# Fitting a nanobody to a DUF1902 domain

The site on this DUF1902 domain-containing protein poses a mixed chemical problem. Its strands, loops and helix place hydrophobic side chains beside polar and charged ones. A binder has to cover the former without burying the latter away from water or a hydrogen-bonding partner.

Target sequence: MERLVNIHIEKLSEGLYLATSEEVPGLVAQGRTVAEAVEIARDVIRKLLEAREERQNTAVKFLPLPNSFDYSLIIGS

Starting binder, a 123-residue nanobody (VHH): QVQLQESGGGLVQAGSSLRLACAATGSFFRLLGMGWYRQAPGKQRGMVAIILNDVYPNYADSVKGRFTISRDNAKNTVYLQMNSLKPEDTATYYCHALVVRLGSSPRDAQEYWGQGTQVTVSS

In silico complex, binder last:
């Protein structure tokens, strides 16, 4: 089941990208590209949510995907 | 308000090992992550190794398999174990930290840099 999680991306002074989230307080990820940072963030979020659900024996809730929406895609050159 | 203190640099022969340490000191802060960067003369400062939450340490390709980054959260200290050192590893090594004030959002993180410690590897 796909769910929406908002993340914040910031470029650091040496050209790396930092991913954080207000919705997932334990998320901190870095990558050499935005794509790498996002992939690492996705995996970290999954692991954090799995650990939280095991501890609380409940699923964590986020917004579901809408039936239609616009999506900004990051592409490499 | 936060200070980074580096130690462990020096002059060694190729094939030797060194262990760098960087301690973060100050009040009312939390570390999101720490790392090491290096700058050789005439070159730009580049990432060597980064550790945020122990999950995914990230290394420059040139040091994979030889360098290991680790963290002691109780001491707010990061270590870089540098094995099989090569002359190409000669550089000033800078500690880097991502810091938030207690009670602040992670998105408000600020970068802090150490003064640098020299590592020189002779052939």
């Amino acid at each position: 089941m796909e769910r929406l999680v908002n993340i914040h991306i910031e470029k650091l002074s040496e050209g790396l990208y930092l991913a954080t989230s207000e919705e997932v307080p334990g998320l901190v990820a870095q990558g050499r590209t935005v794509a790498e940072a996002v992939e690492i963030a996705r995996d970290v979020i999954r692991k954090l949510l799995e650990a939280r659900e095991e501890r609380q024996n409940t699923a964590v809730k986020f917004l579901p995907l809408p039936n239609s929406f616009d999506y900004s895609l990051i592409i490499g050159s | 308000q936060v200070q980074l203190q580096e130690s462990g640099g020096g002059l060694v022969q190729a094939g030797s090992s060194l262990r760098l340490a960087c301690a973060a000191t100050g009040s009312f802060f939390r570390l999101l992550g720490m790392g090491w960067y290096r700058q050789a003369p005439g070159k730009q400062r580049g990432m060597v190794a980064i550790i945020l939450n122990d999950v995914y340490p990230n290394y420059a390709d040139s040091v994979k398999g030889r360098f290991t980054i680790s963290r002691d959260n109780a001491k707010n200290t990061v270590y870089l174990q540098m094995n099989s050192l090569k002359p190409e590893d000669t550089a000033t090594y800078y500690c880097h930290a991502l810091v938030v004030r207690l009670g602040s959002s992670p998105r408000d993180a600020q970068e802090y840099w150490g003064q640098g410690t020299q590592v020189t590897v002779s052939s």

Numbering runs sequentially along each chain, with no antibody scheme applied. Every structure and outcome here comes from computation, not from an assay. A script chooses the edits, always in the binder, and each variant is made from and compared with the incumbent, the best design so far.

At the outset, the binder's CDR2 loop lies against the target's Val28 to Gln30 and the nearby helix. CDR3 crosses the target's strands, while framework residues meet target Glu14 and Leu16.

## Variant 1: V55I, P106D, D108N

Val55 in CDR2 grazes target Val44. In CDR3, Pro106 rests on target Thr20, and Asp108 has no lasting contact. Under these edits, predicted affinity goes up, and the variant becomes the incumbent.

Asp106 still lies against target Thr20, while Ile55 and Asn108 have no persistent partners. The contacts do not explain the gain.

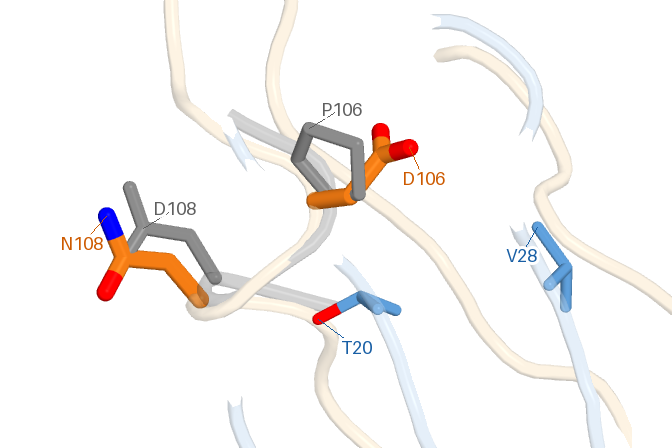
P106D and D108N near target Thr20 and Val28, with old side chains in gray, new ones in orange and target residues in blue. Dashes in these pictures mark polar contacts in a single prediction; the text follows the consensus of the predictions, so the two can differ.

## Variant 2: L52M, N53P, L98V

In CDR2, Leu52 covers target Val28, Ala29 and Gln30, and Asn53 brushes target Val28. Leu98 in CDR3 sits on target Leu12 and Leu18. This variant shows a large loss in predicted affinity, so the incumbent stays.

No reliable binding arrangement emerges. Two hydrophobic contacts are altered and proline constrains the backbone, so several causes are possible.

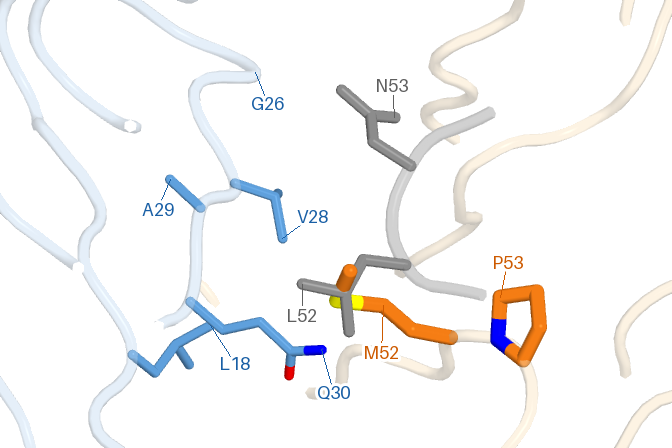
L52M and N53P beside target Leu18, Gly26, Val28, Ala29 and Gln30.

## Variant 3: L32F, Y56F, L98F

Leu32 in CDR1 leans on target Val28, Tyr56 in CDR2 now only skims target Lys47, and Leu98 meets the target's leucine pair. The combination is predicted to be strongly unfavorable and is discarded.

The model cannot place the binder with confidence. Rigid rings may fit poorly where the leucines sit, though the lost tyrosine hydroxyl could also matter.

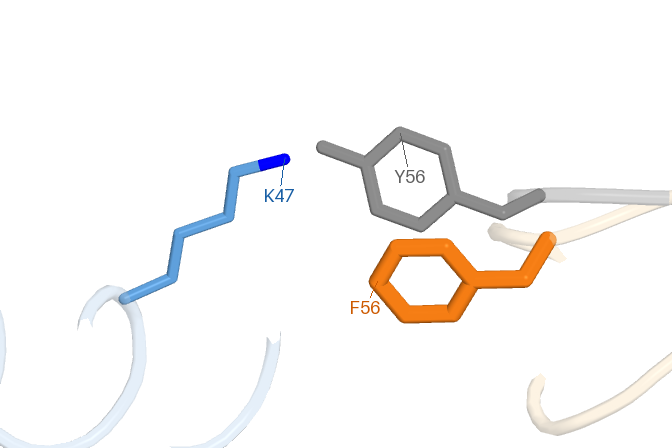
Y56F near target Lys47, with the variant overlaid on the earlier design's pose.

## Variant 4: I50F, L98D, R107K

Ile50 in CDR2 contacts target Gln30, and Leu98 covers target Leu12 and Leu18. Arg107 in CDR3 lies against target His8 and forms a salt bridge with target Glu22. The predicted effect on binding is a large reduction, and the edits are dropped.

The complex is too uncertain to read. Placing a carboxylate against leucines is a plausible cause, since it gives up water without gaining a partner, but that edit is not tested alone.

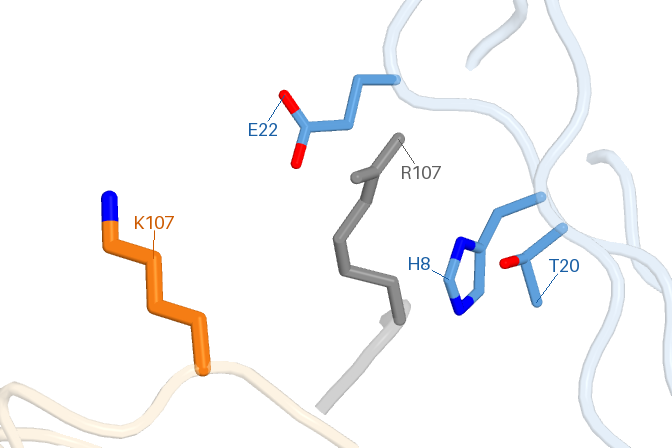
R107K near target His8, Thr20 and Glu22, superimposed on the earlier pose.

## Variant 5: R107F, E111G

Arg107 engages target His8 and Glu22. Glu111 in CDR3 rests on target Leu12 and Ser13, hydrogen-bonding to both the backbone and side chain of that serine. In the prediction, this pair strongly disfavors binding, leaving the incumbent in place.

No dependable pose results. Phenylalanine cannot form the salt bridge and glycine has no side chain to reach the serine, so polar contacts are probably lost at both positions.

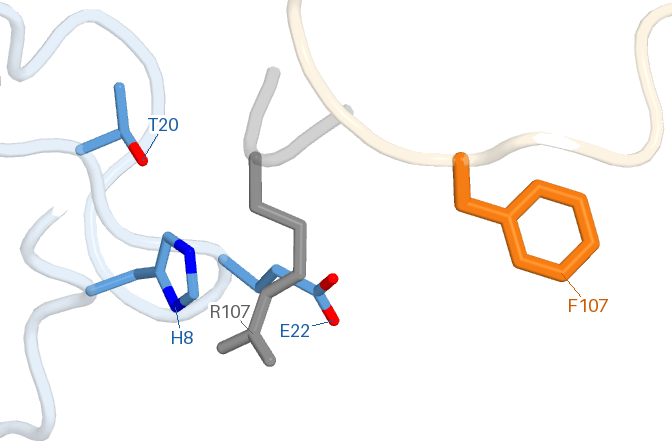
R107F near target His8, Thr20 and Glu22, overlaid on the earlier pose.

## Variant 6: L32I, I50T

Leu32 touches target Val28, and Ile50 touches target Gln30. According to the prediction, these edits make the binder worse at holding the target, and neither is kept.

The binder's placement becomes uncertain. Isoleucine branches closer to the backbone than leucine, and threonine is smaller and more polar than isoleucine; either change might loosen the fit.

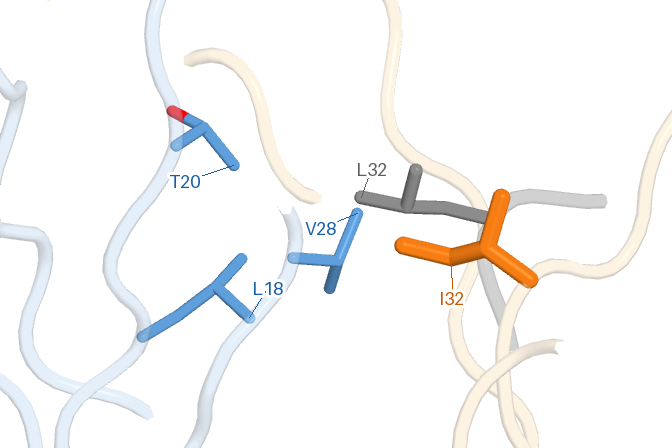
L32I beside target Leu18, Thr20 and Val28.

## Variant 7: Y56M, S105D, E111D

Tyr56 lightly touches target Lys47, Ser105 in CDR3 hydrogen-bonds to target Glu22, and Glu111 holds target Ser13. Under these edits, predicted affinity goes down sharply, and the incumbent stands.

There is no trustworthy structure to inspect. Asp105 may repel target Glu22, although the missing ring or the shortened acid could contribute.

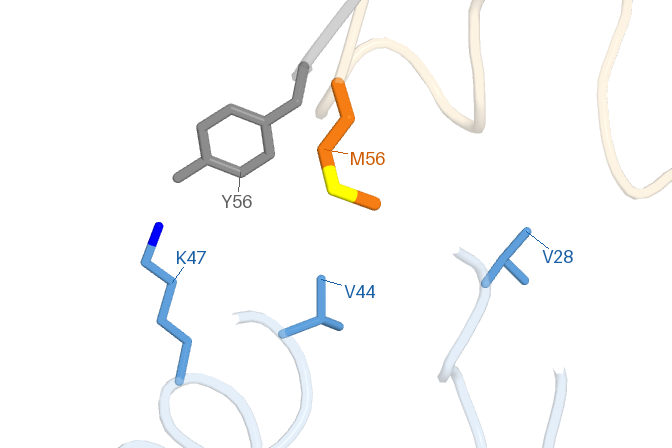
Y56M near target Val28, Val44 and Lys47, laid over the earlier pose.

## Variant 8: N53S, S105D, D106A

Asn53 grazes target Val28, Ser105 bonds to target Glu22, and Asp106 lies on target Thr20. The variant shows a loss in computed affinity and is set aside.

Again the pose is unresolved. Sharing S105D with the previous variant fits the idea of repulsion between acids, without proving it.

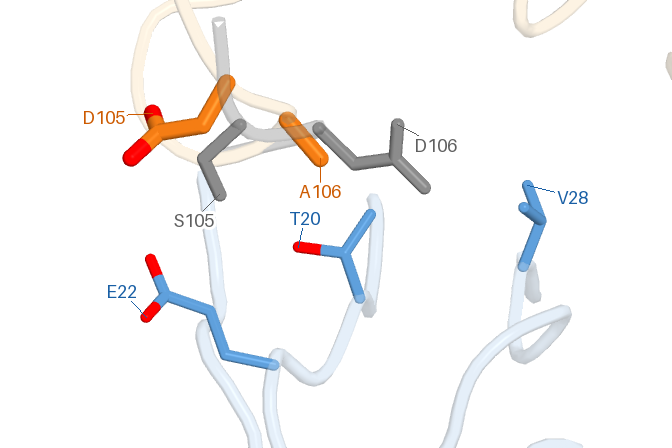
D106A and S105D near target Thr20, Glu22 and Val28, superimposed on the earlier pose.

## Variant 9: S105R, R107D

Both Ser105 and Arg107 interact with target Glu22, and the arginine also meets target His8. The pair is predicted to be highly unfavorable, so neither edit carries forward.

The model settles on no clear complex. Asp107 puts a like charge where the salt bridge stood, and an arginine two positions away apparently cannot compensate.

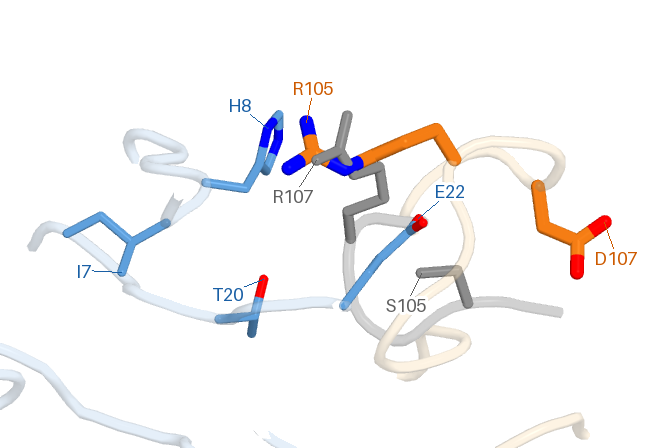
R107D and S105R near target Ile7, His8, Thr20 and Glu22, overlaid on the earlier pose.

## Variant 10: I50L, L98V

Ile50 rests on target Gln30, while Leu98 spans target Leu12 and Leu18. The modelled effect on binding is a reduction, and the incumbent remains.

Leu50 keeps its contact, but Val98 reaches only target Leu12, suggesting that valine is too short. Binder Tyr56 and Asn58 gain contacts with target Ile40 and Gln30, respectively, while binder Arg45 loses a salt bridge to target Glu14.

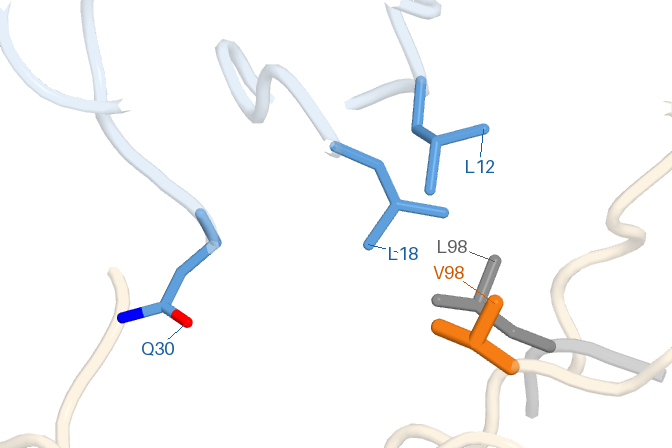
L98V beside target Leu12, Leu18 and Gln30.

## Variant 11: L32F, L52S

Leu32 and Leu52 both press on target Val28, with Leu52 extending over target Ala29 and Gln30. These edits are predicted to disfavor binding heavily and are rejected.

No convincing pose is found. Serine would cover little of this strand, and the larger ring at position 32 may crowd the site instead of filling the gap.

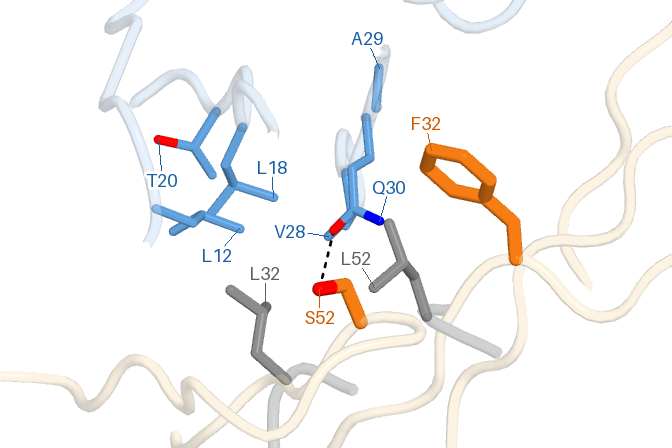
L52S and L32F among target Leu12, Leu18, Thr20, Val28, Ala29 and Gln30.

## Variant 12: L98I, E111D

Leu98 covers target Leu12 and Leu18, and Glu111 contacts target Leu12 while bonding to target Ser13. According to the prediction, the edits make the binder better at holding the target. This is the new incumbent.

Ile98 retains both leucine contacts, and Asp111 keeps the serine hydrogen bonds. In the framework, Tyr37 trades target Glu14 for Leu16 and a hydrogen bond to Gln30, while Trp113 gains a hydrogen bond to target Ser13. The Arg45 salt bridge to target Glu14 and Ile50's packing on target Gln30 are lost.

The binder may be seating itself differently, though neither edit can take sole credit. E111D also appears in variant 7, so that loss probably depends on its companion edits.

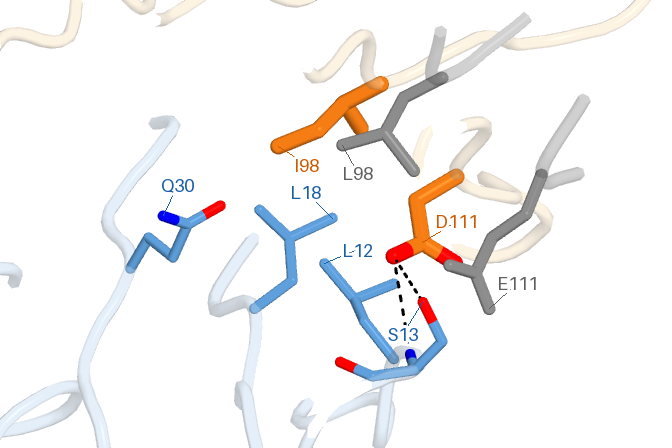
E111D and L98I beside target Leu12, Ser13, Leu18 and Gln30.

## Variant 13: I55V, L102R

Ile55 now rests on target Leu48 in the helix, whereas Leu102 in CDR3 has no regular partner. Under these edits, predicted affinity goes down, and both are dropped.

Val55 contacts target Lys47 and Leu48, and Arg102 finds no lasting partner. The contacts offer no clear reason for the decline.

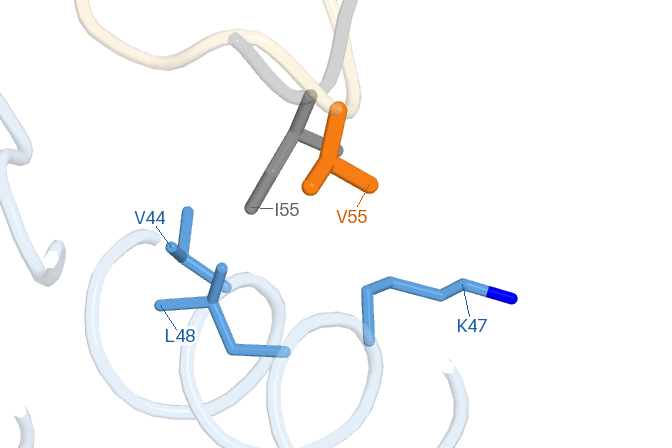
I55V beside target Val44, Lys47 and Leu48.

## Variant 14: I55M, R107Y

Ile55 touches target Leu48. Arg107 lies against and hydrogen-bonds to target His8, besides pairing with target Glu22. This variant shows a loss in predicted affinity, so the incumbent is retained.

Met55 has no persistent contact, and Tyr107 merely brushes target His8, Glu10, Thr20 and Glu22. Losing either the helix contact or the arginine's polar bonds could account for the result.

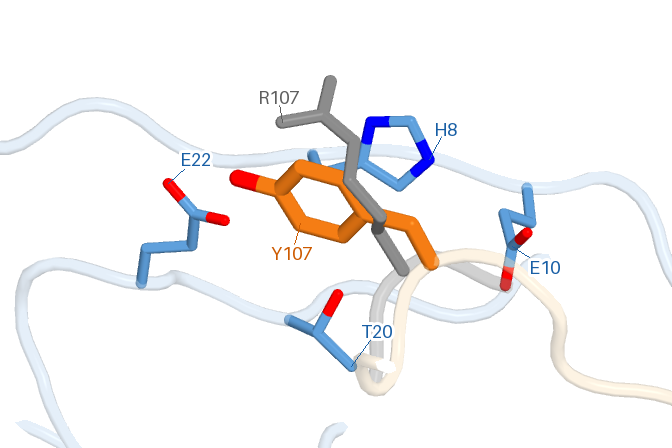
R107Y near target His8, Glu10, Thr20 and Glu22.

## Variant 15: I50S, N53L

Ile50 now only grazes target Gln30, while Asn53 hydrogen-bonds to the target backbone at Gly26 and Val28. The pair is predicted to be very unfavorable and is not kept.

The binding geometry is left uncertain. Leucine may bring unwelcome bulk against the target backbone, and serine removes hydrophobic bulk at position 50.

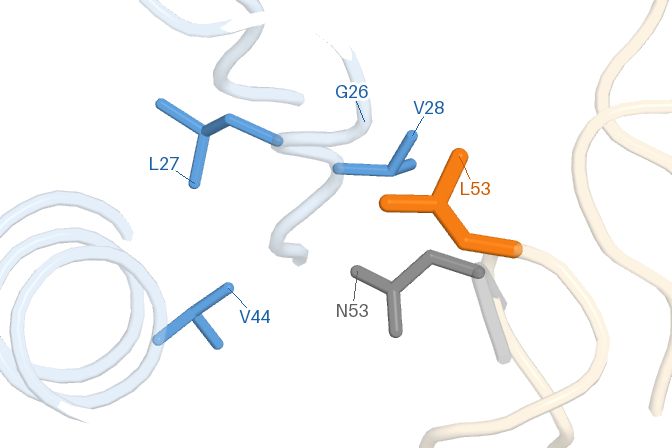
N53L near target Gly26, Leu27, Val28 and Val44, laid over the earlier pose.

## Variant 16: N53G, P57I

Asn53 bonds to the backbone of target Gly26 and Val28, and Pro57 in CDR2 has no sustained contact. The predicted effect on binding is an improvement, and both edits enter the incumbent.

Gly53 only skims those target residues, and Ile57 stays without a steady partner. However, binder Asp54 now lies against target Gly26 with a backbone-to-backbone hydrogen bond, and Ile55 gains target Lys47. Introducing glycine and removing proline may let CDR2 settle closer, a freedom that proline, serine and leucine at position 53 would not equally provide.

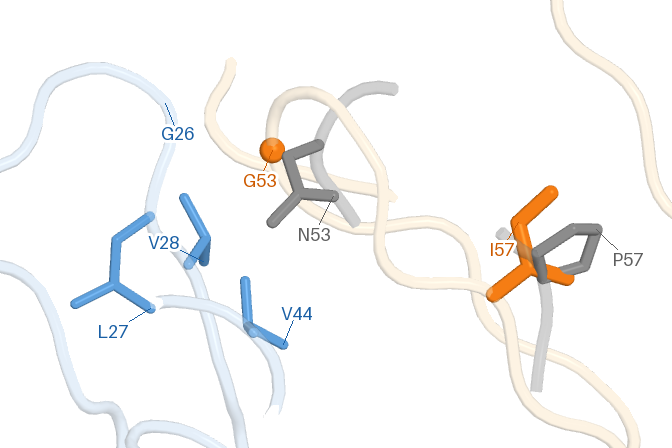
N53G and P57I near target Gly26, Leu27, Val28 and Val44.

## The resulting design

Variant 16 is the best overall, carrying N53G, V55I, P57I, L98I, P106D, D108N and E111D. It is predicted to bind far better than the starting design, with moderate confidence in the modelled interface.

Final sequence: QVQLQESGGGLVQAGSSLRLACAATGSFFRLLGMGWYRQAPGKQRGMVAIILGDIYINYADSVKGRFTISRDNAKNTVYLQMNSLKPEDTATYYCHAIVVRLGSSDRNAQDYWGQGTQVTVSS

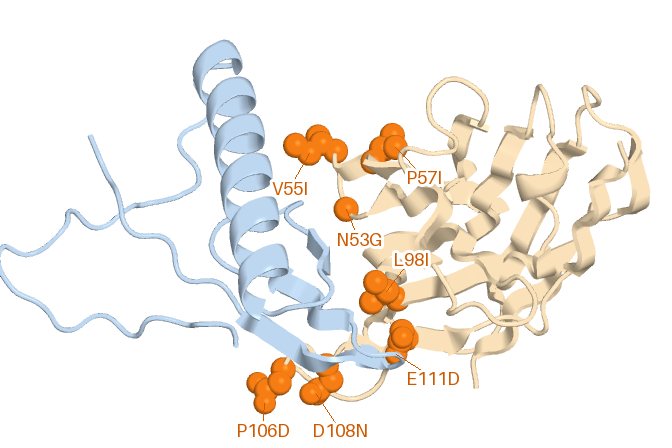
The whole final complex, with the target pale blue, the binder pale orange and side chains that differ from the start as orange spheres.

## What this target wants

These preferences are inferred from edits made in groups. The predictions favor well-fitted hydrophobic side chains in three places. Binder Leu32 and Leu52 cover target Val28, with Leu52 continuing over Ala29 and Gln30. Binder Ile98 spans target Leu12 and Leu18. Against the target helix, binder Ile55 meets Val44, Lys47 and Leu48, while binder Tyr56 meets Ile40 and Val44.

Around these patches, the predictions favor hydrogen-bonding partners. Binder Asp111 and Trp113 hold target Ser13, and binder Tyr37 bonds to target Gln30. The backbones of binder Ala109 and Asp54 bond to target Glu10 and Gly26, the latter beside a glycine at binder position 53.

In the binder, the predictions argue against valine, phenylalanine or aspartate at 98, phenylalanine at 32, serine at 52, glycine at 111, and acids at 105 or 107 near target Glu22. Every variant replacing Ile50, Ser105 or Arg107 also fares worse, so these are best left alone, even though none is among the final design's main contacts.